Interviewer: The target is a PASTA domain-containing protein from Heliomicrobium: MTAIWDLEQLEQDLIGVTVERAMRTLAERGLDADFQPTGPEPAPDDVDTSVKRVIQVRPVPSRLIVIYGRFRRYPHHGVD

The starting design is a 78-residue minibinder: QTILELLKNLNGNYVTIEYPDDDDDDDDDDIDILQLSVEDVDAIQSFYKALKKKAKKGKKAYIRFHSPGGTSKTILIQ

The predicted pose of the binder on its target:
Amino acid sequence: MTAIWDLEQLEQDLIGVTVERAMRTLAERGLDADFQPTGPEPAPDDVDTSVKRVIQVRPVPSRLIVIYGRFRRYPHHGVD
Amino acid sequence: QTILELLKNLNGNYVTIEYPDDDDDDDDDDIDILQLSVEDVDAIQSFYKALKKKAKKGKKAYIRFHSPGGTSKTILIQ
Repeated sequence: MTAIWDLEQLEQDLIGVTVERAMRTLAERGLDADFQPTGPEPAPDDVDTSVKRVIQVRPVPSRLIVIYGRFRRYPHHGVD
Repeated sequence: QTILELLKNLNGNYVTIEYPDDDDDDDDDDIDILQLSVEDVDAIQSFYKALKKKAKKGKKAYIRFHSPGGTSKTILIQ
């Protein structure tokens, strides 16, 4: 178990990553975190195209708070 | 160079973050879009900082600011 963590490194490693992958990464590093949503709830017909991704990591005295957003996924055909 | 200065200059109501799904070798470029209130400035700044680092690795991401009246302004992070 390592209690050593660098906030800048965690932000770079976790921000943008799906919540599912972030949970695995934190578990592999022995870090405890609370995950909290922010932003609007997806509409009911958008649930299948919604992806939870980390937007912010906040240190608190005894743990991490990982703030995530519920992104809507759009297929982007013909991307430049 | 802070998101606060960008928000003041753009007079925006909310921010749309457009994040490319590029964490694997898939060339299919799905785009994940999140709308945040400008009141979430700390979260927006954290995400912007991380996007700038990912853009330096040759991946492009951007934040789109929306003003009242339906106009928008996109900031490309490269």

How does it sit?

Designer: Its second strand pairs with a target strand, binder I31 and I33 making backbone hydrogen bonds to target Y74 and R72. Binder D21 and D32 form salt bridges with target R53 and R73, while binder I17, L34, L36, F47 and A50 cover a hydrophobic patch around target I15, I55 and F71. All structures and outcomes here are computed predictions about the interface, not measurements.

Interviewer: What does I33V do in the first trial?

Designer: Predicted binding is unchanged. Valine keeps the backbone bond to target R72 and still rests against Y74, although binder L36 loses contact with target I55.

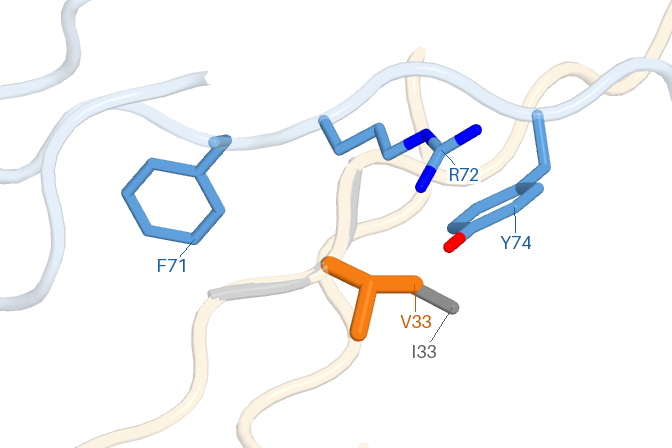
I33V near target F71, R72 and Y74, with the old side chain gray, the new one orange and target residues blue. These views use one predicted model apiece and draw its polar contacts as dashes; the text counts only contacts that most of the models share.

Interviewer: And D30E, on the same strand?

Designer: It ranks about the same. Glutamate is longer but carries the same charge, and it lies against target R73 as aspartate does.

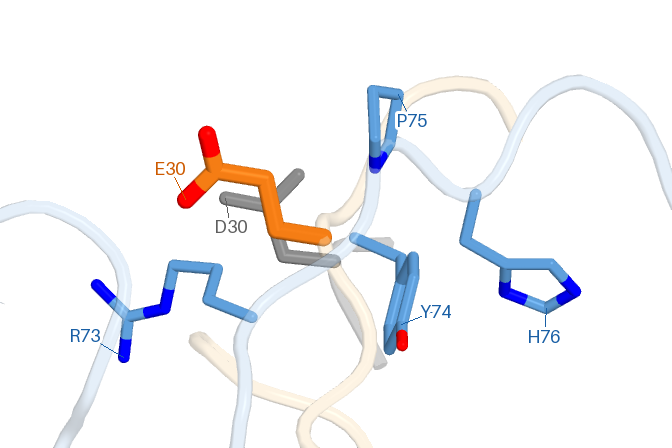
D30E beside target R73, Y74, P75 and H76.

Interviewer: What about both together, D30E/I33V?

Designer: Predicted binding is again unchanged, so the starting design remains the running best. V33 keeps its contacts, and binder E30 and D23 gain salt bridges to target R73 and R21, respectively. Extra contacts need not mean a better design.

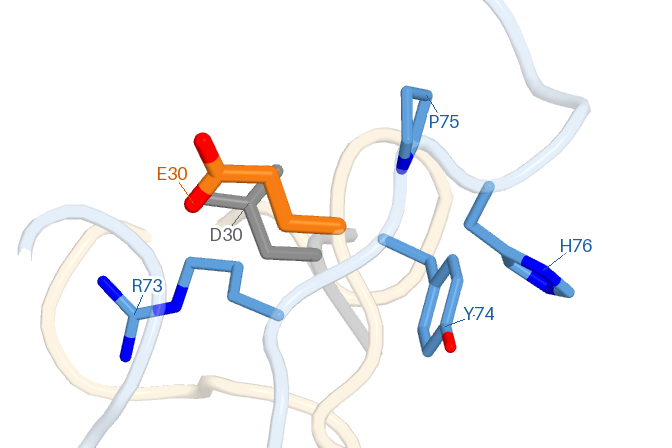
The D30E mutation of this pair, with target R73 through H76.

Interviewer: How does L51I/A55L fare?

Designer: Predicted binding is improved, and this becomes the running best. On the binder's second helix, I51 reaches target I15, whereas leucine has no steady contact. Loop position 55 makes none before or after. The added hydrophobic packing may explain the gain, but neither mutation is tried alone.

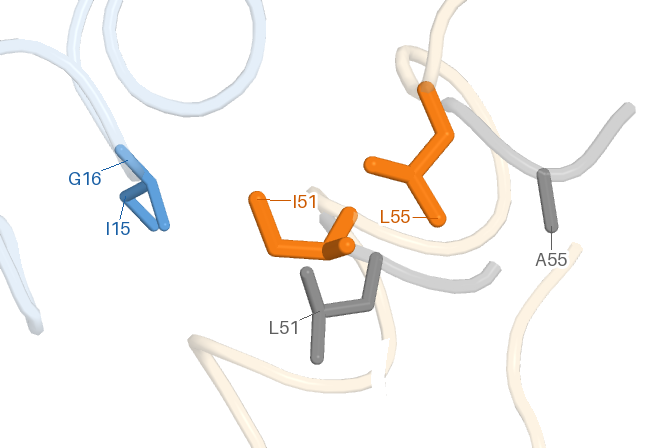
L51I/A55L with target I15 and G16.

Interviewer: What happens with I31V?

Designer: The calculation is indifferent. This strand position bonds to target Y74 through its backbone, which valine does equally well.

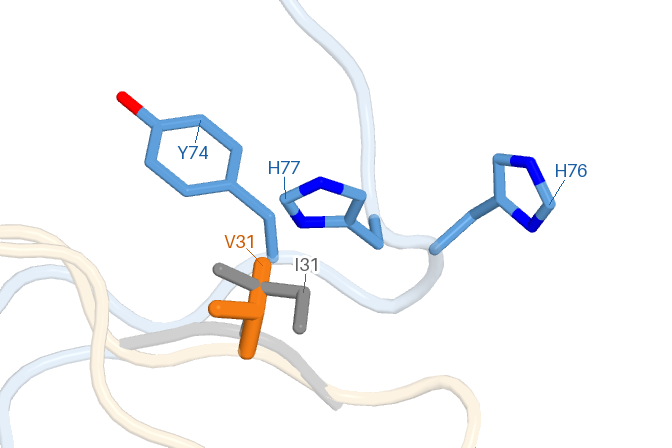
I31V near target Y74, H76 and H77.

Interviewer: And D32G/D42Q?

Designer: It ranks level with the running best and is not kept. Glycine gives up the salt bridges to target R53 and R73, while helix position 42 only grazes target Q56 either way. New packing may compensate, with binder Y19 and F47 meeting target F71 and binder Q35 meeting target P40.

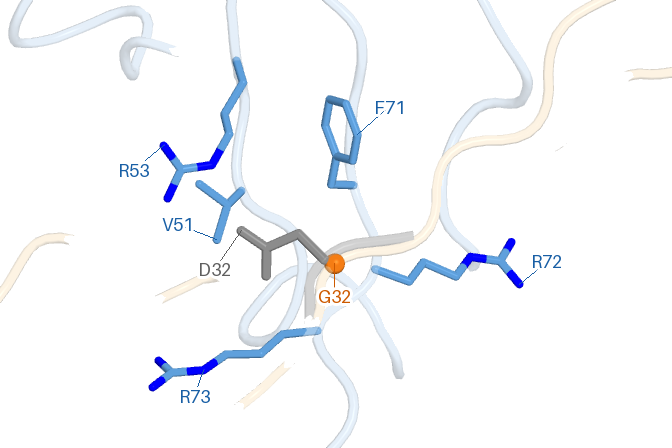
D32G among target V51, R53, F71, R72 and R73.

Interviewer: What does D32F/A50W give?

Designer: Predicted binding is far weaker. F32 touches target F71 and R73 but cannot form salt bridges, and W50 sits against target I15 as alanine does. On the binder's first strand, I17 loses target F71, and Y19 shifts from target G16 and R53 to F71. Since the glycine variant tolerates losing those bridges, added bulk is a likelier cause, though either mutation could be responsible.

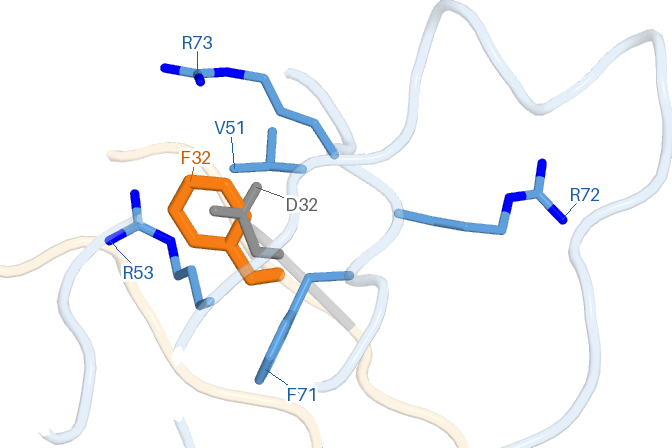
D32F with target V51, R53, F71, R72 and R73.

Interviewer: How about G12A?

Designer: It is favored by the calculation and joins L51I/A55L in the running best. Neither residue at this loop position steadily touches the target, though binder D28 gains contact with target H76. Alanine may stiffen the loop, but the contacts offer no direct explanation.

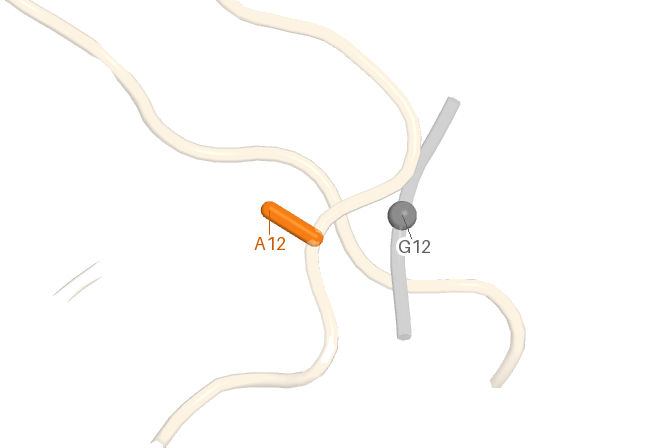
G12A, with no target residue close enough to be drawn.

Interviewer: What does I31V do on this background?

Designer: Predicted binding is unchanged. The backbone bond to target Y74 persists, suggesting that isoleucine's extra carbon adds little.

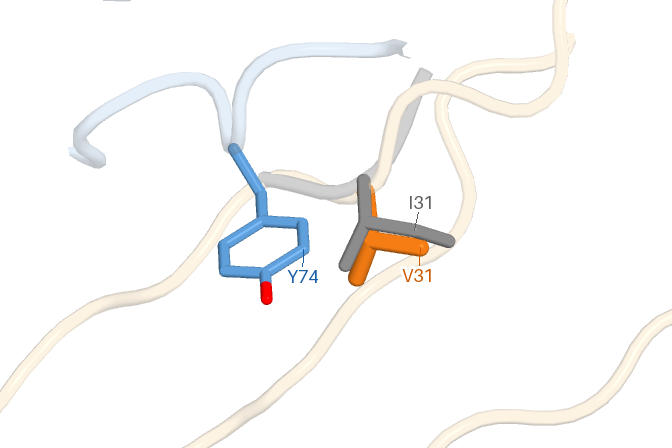
I31V beside target Y74.

Interviewer: And I17T, on the first strand?

Designer: It ranks far worse. Isoleucine lies against target F71, but with threonine the binder cannot be placed reliably, so its contacts are unknown. A smaller, polar side chain might disturb the hydrophobic packing that supports this face of the binder.

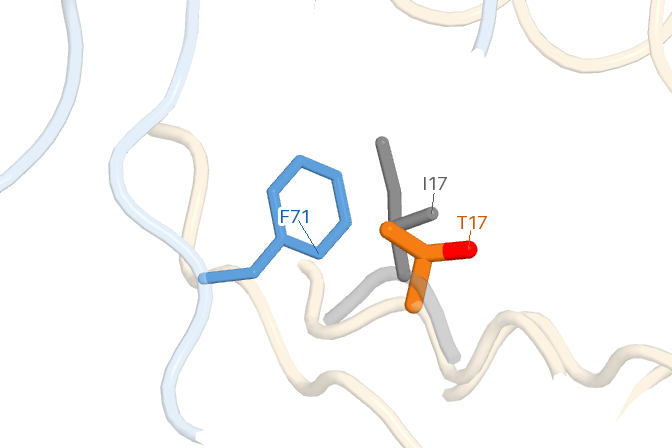
I17T beside target F71.

Interviewer: What comes of D28Y?

Designer: It is computed to be neutral. In this binder loop, tyrosine still leans on target H76 but loses aspartate's hydrogen bond to it, so that bond appears dispensable.

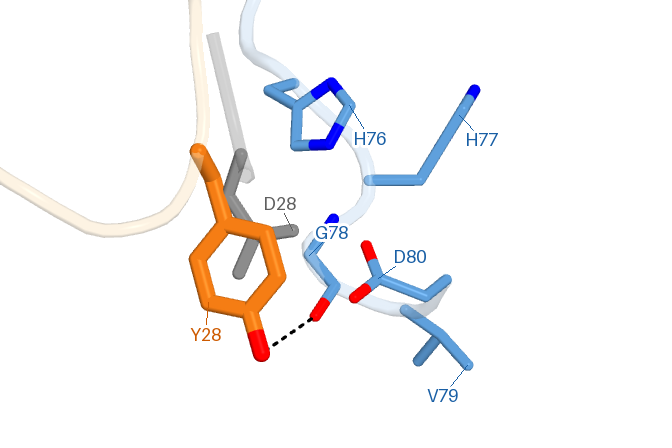
D28Y near target H76 through D80.

Interviewer: How does D30E/A43E compare?

Designer: Predicted binding is about the same. E30 gains a salt bridge to target R73 but lets go of P75 and H76. On the second helix, E43 trades alanine's packing against target I55 and Q56 for a hydrogen bond to target T38 and a salt bridge to R58. Neighboring contacts also rearrange, and the gains and losses may cancel.

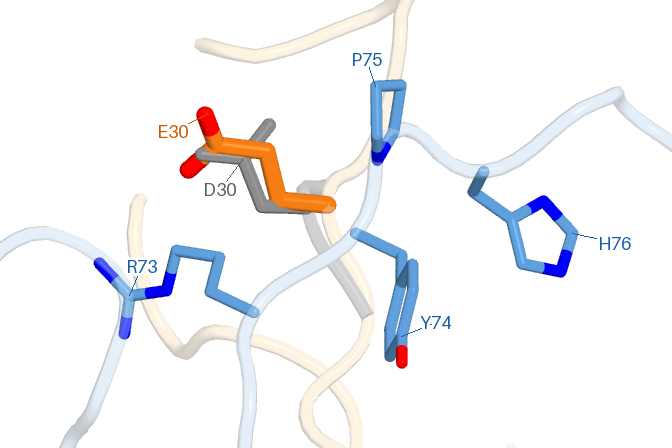
D30E alongside target R73, Y74, P75 and H76.

Interviewer: And D30E/Q35E?

Designer: It ranks no differently, so the running best stands. E30 makes the same exchange, and strand position 35 only brushes target G39 and P40 with either side chain, leaving its new charge without a partner.

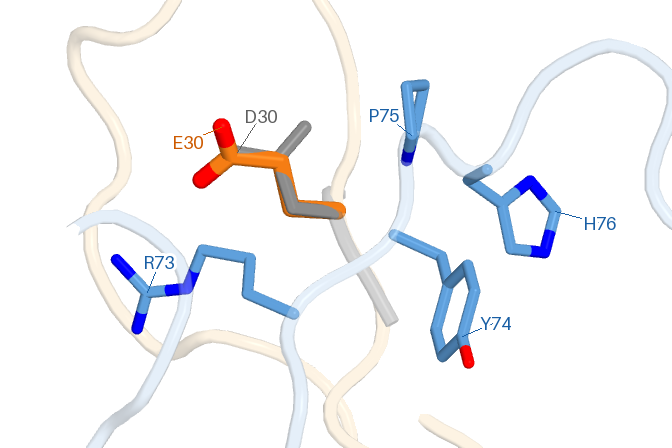
D30E and the target stretch from R73 to H76.

Interviewer: What about A43K/F47I?

Designer: It is strongly disfavored by the calculation. K43 moves onto target T38 and brings a positive charge near target R58. I47 keeps target I55 but loses I15, which phenylalanine also reaches, and binder I17, D32 and L36 each lose packing. Both charge repulsion and poorer hydrophobic coverage are plausible, and this trial cannot separate them.

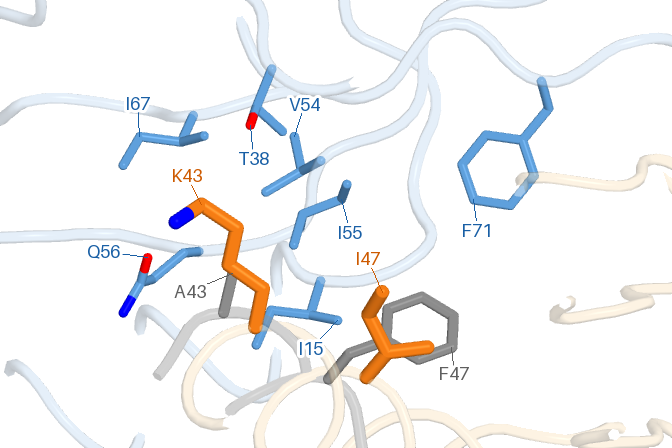
A43K/F47I with target I15, T38, I55, Q56 and F71.

Interviewer: What is the effect of D21G?

Designer: Predicted binding is stronger, making this the running best. Glycine gives up the salt bridges to target R53 and R73 and only skims R53. Binder F47 gains contact with target F71 as binder I17 loses it, and binder D28 no longer packs against target H76. These contacts do not readily explain the gain. Glycine may let the acidic loop settle more comfortably.

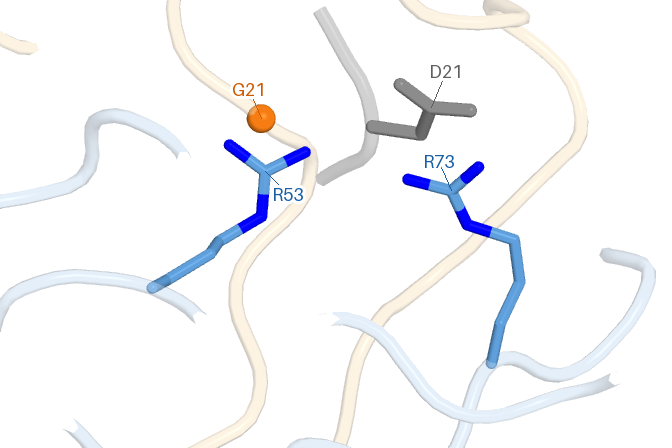
D21G near target R53 and R73.

Interviewer: How does I33W/L36Q do?

Designer: Predicted binding is greatly reduced. W33 still touches target Y74 but loses the backbone bond to R72. Polar Q36 hardly reaches target I55, which leucine packs against, and binder D32 and A43 lose packing too. Disrupted strand pairing, lost hydrophobic contact or both could account for it.

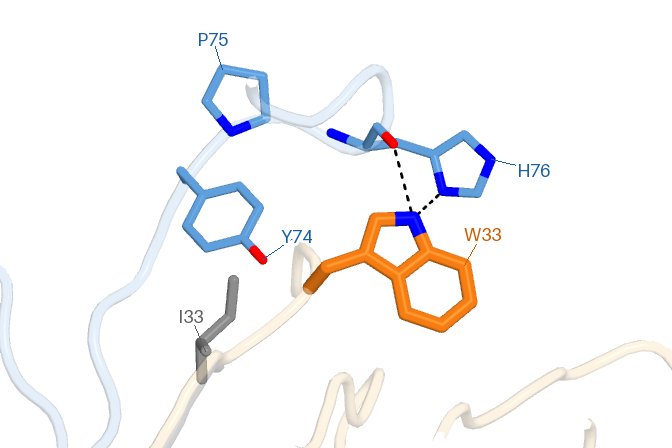
I33W near target Y74, P75 and H76, with the old binder laid onto the new pose.

Interviewer: And D24P/I31V?

Designer: It ranks about the same and is not carried forward. Loop position 24 has no steady target contact either way, and V31 retains the backbone bond to target Y74. Binder K53 loses a salt bridge to target E8 at no evident cost.

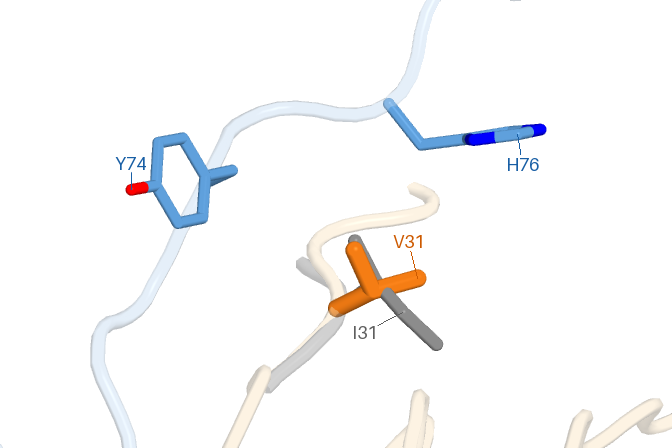
I31V with target Y74 and H76.

Interviewer: Which design is best overall?

Designer: The one carrying G12A/D21G/L51I/A55L. It ranks far better than the start, and its interface is predicted with confidence.

Its sequence is: QTILELLKNLNANYVTIEYPGDDDDDDDDDIDILQLSVEDVDAIQSFYKAIKKKLKKGKKAYIRFHSPGGTSKTILIQ

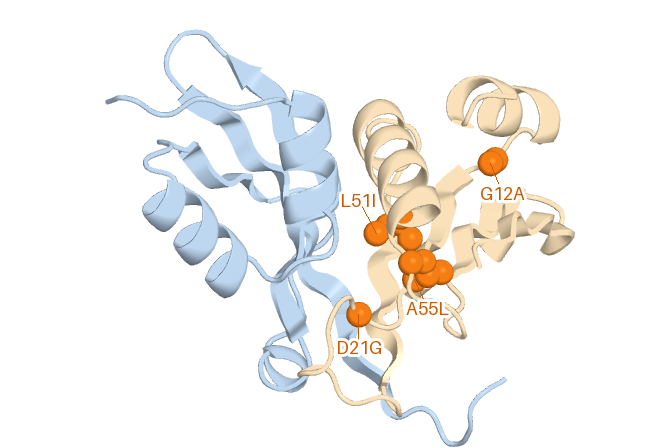
The final complex, with the target pale blue, the binder pale orange and side chains that differ from the start as orange spheres.

Interviewer: So what does this target want from a binder?

Designer: The predictions favor a paired strand beside a hydrophobic face. Binder positions 31 and 33 supply backbone bonds to target Y74 and R72, and either isoleucine or valine suits them. Binder L34, L36, A43, F47, A50 and I51 cover target I15, I55 and F71, combining aliphatic side chains and an aromatic ring with small residues at 43 and 50. Isoleucine is much preferred to threonine at binder position 17, even though it has no steady target contact in the final design.

Around that face, binder D22, D30 and D32 pair with target R53 or R73, and binder D23 and D25 with target R21. Individual salt bridges seem negotiable, and in the binder's loops the predictions favor glycine at 21 and alanine at 12.

Besides I17T, they argue against the added bulk of D32F/A50W, the positive charge and lost ring of A43K/F47I, and the bulky and polar strand residues of I33W/L36Q. Each of those warnings applies to the pair, since none of these mutations is tried alone.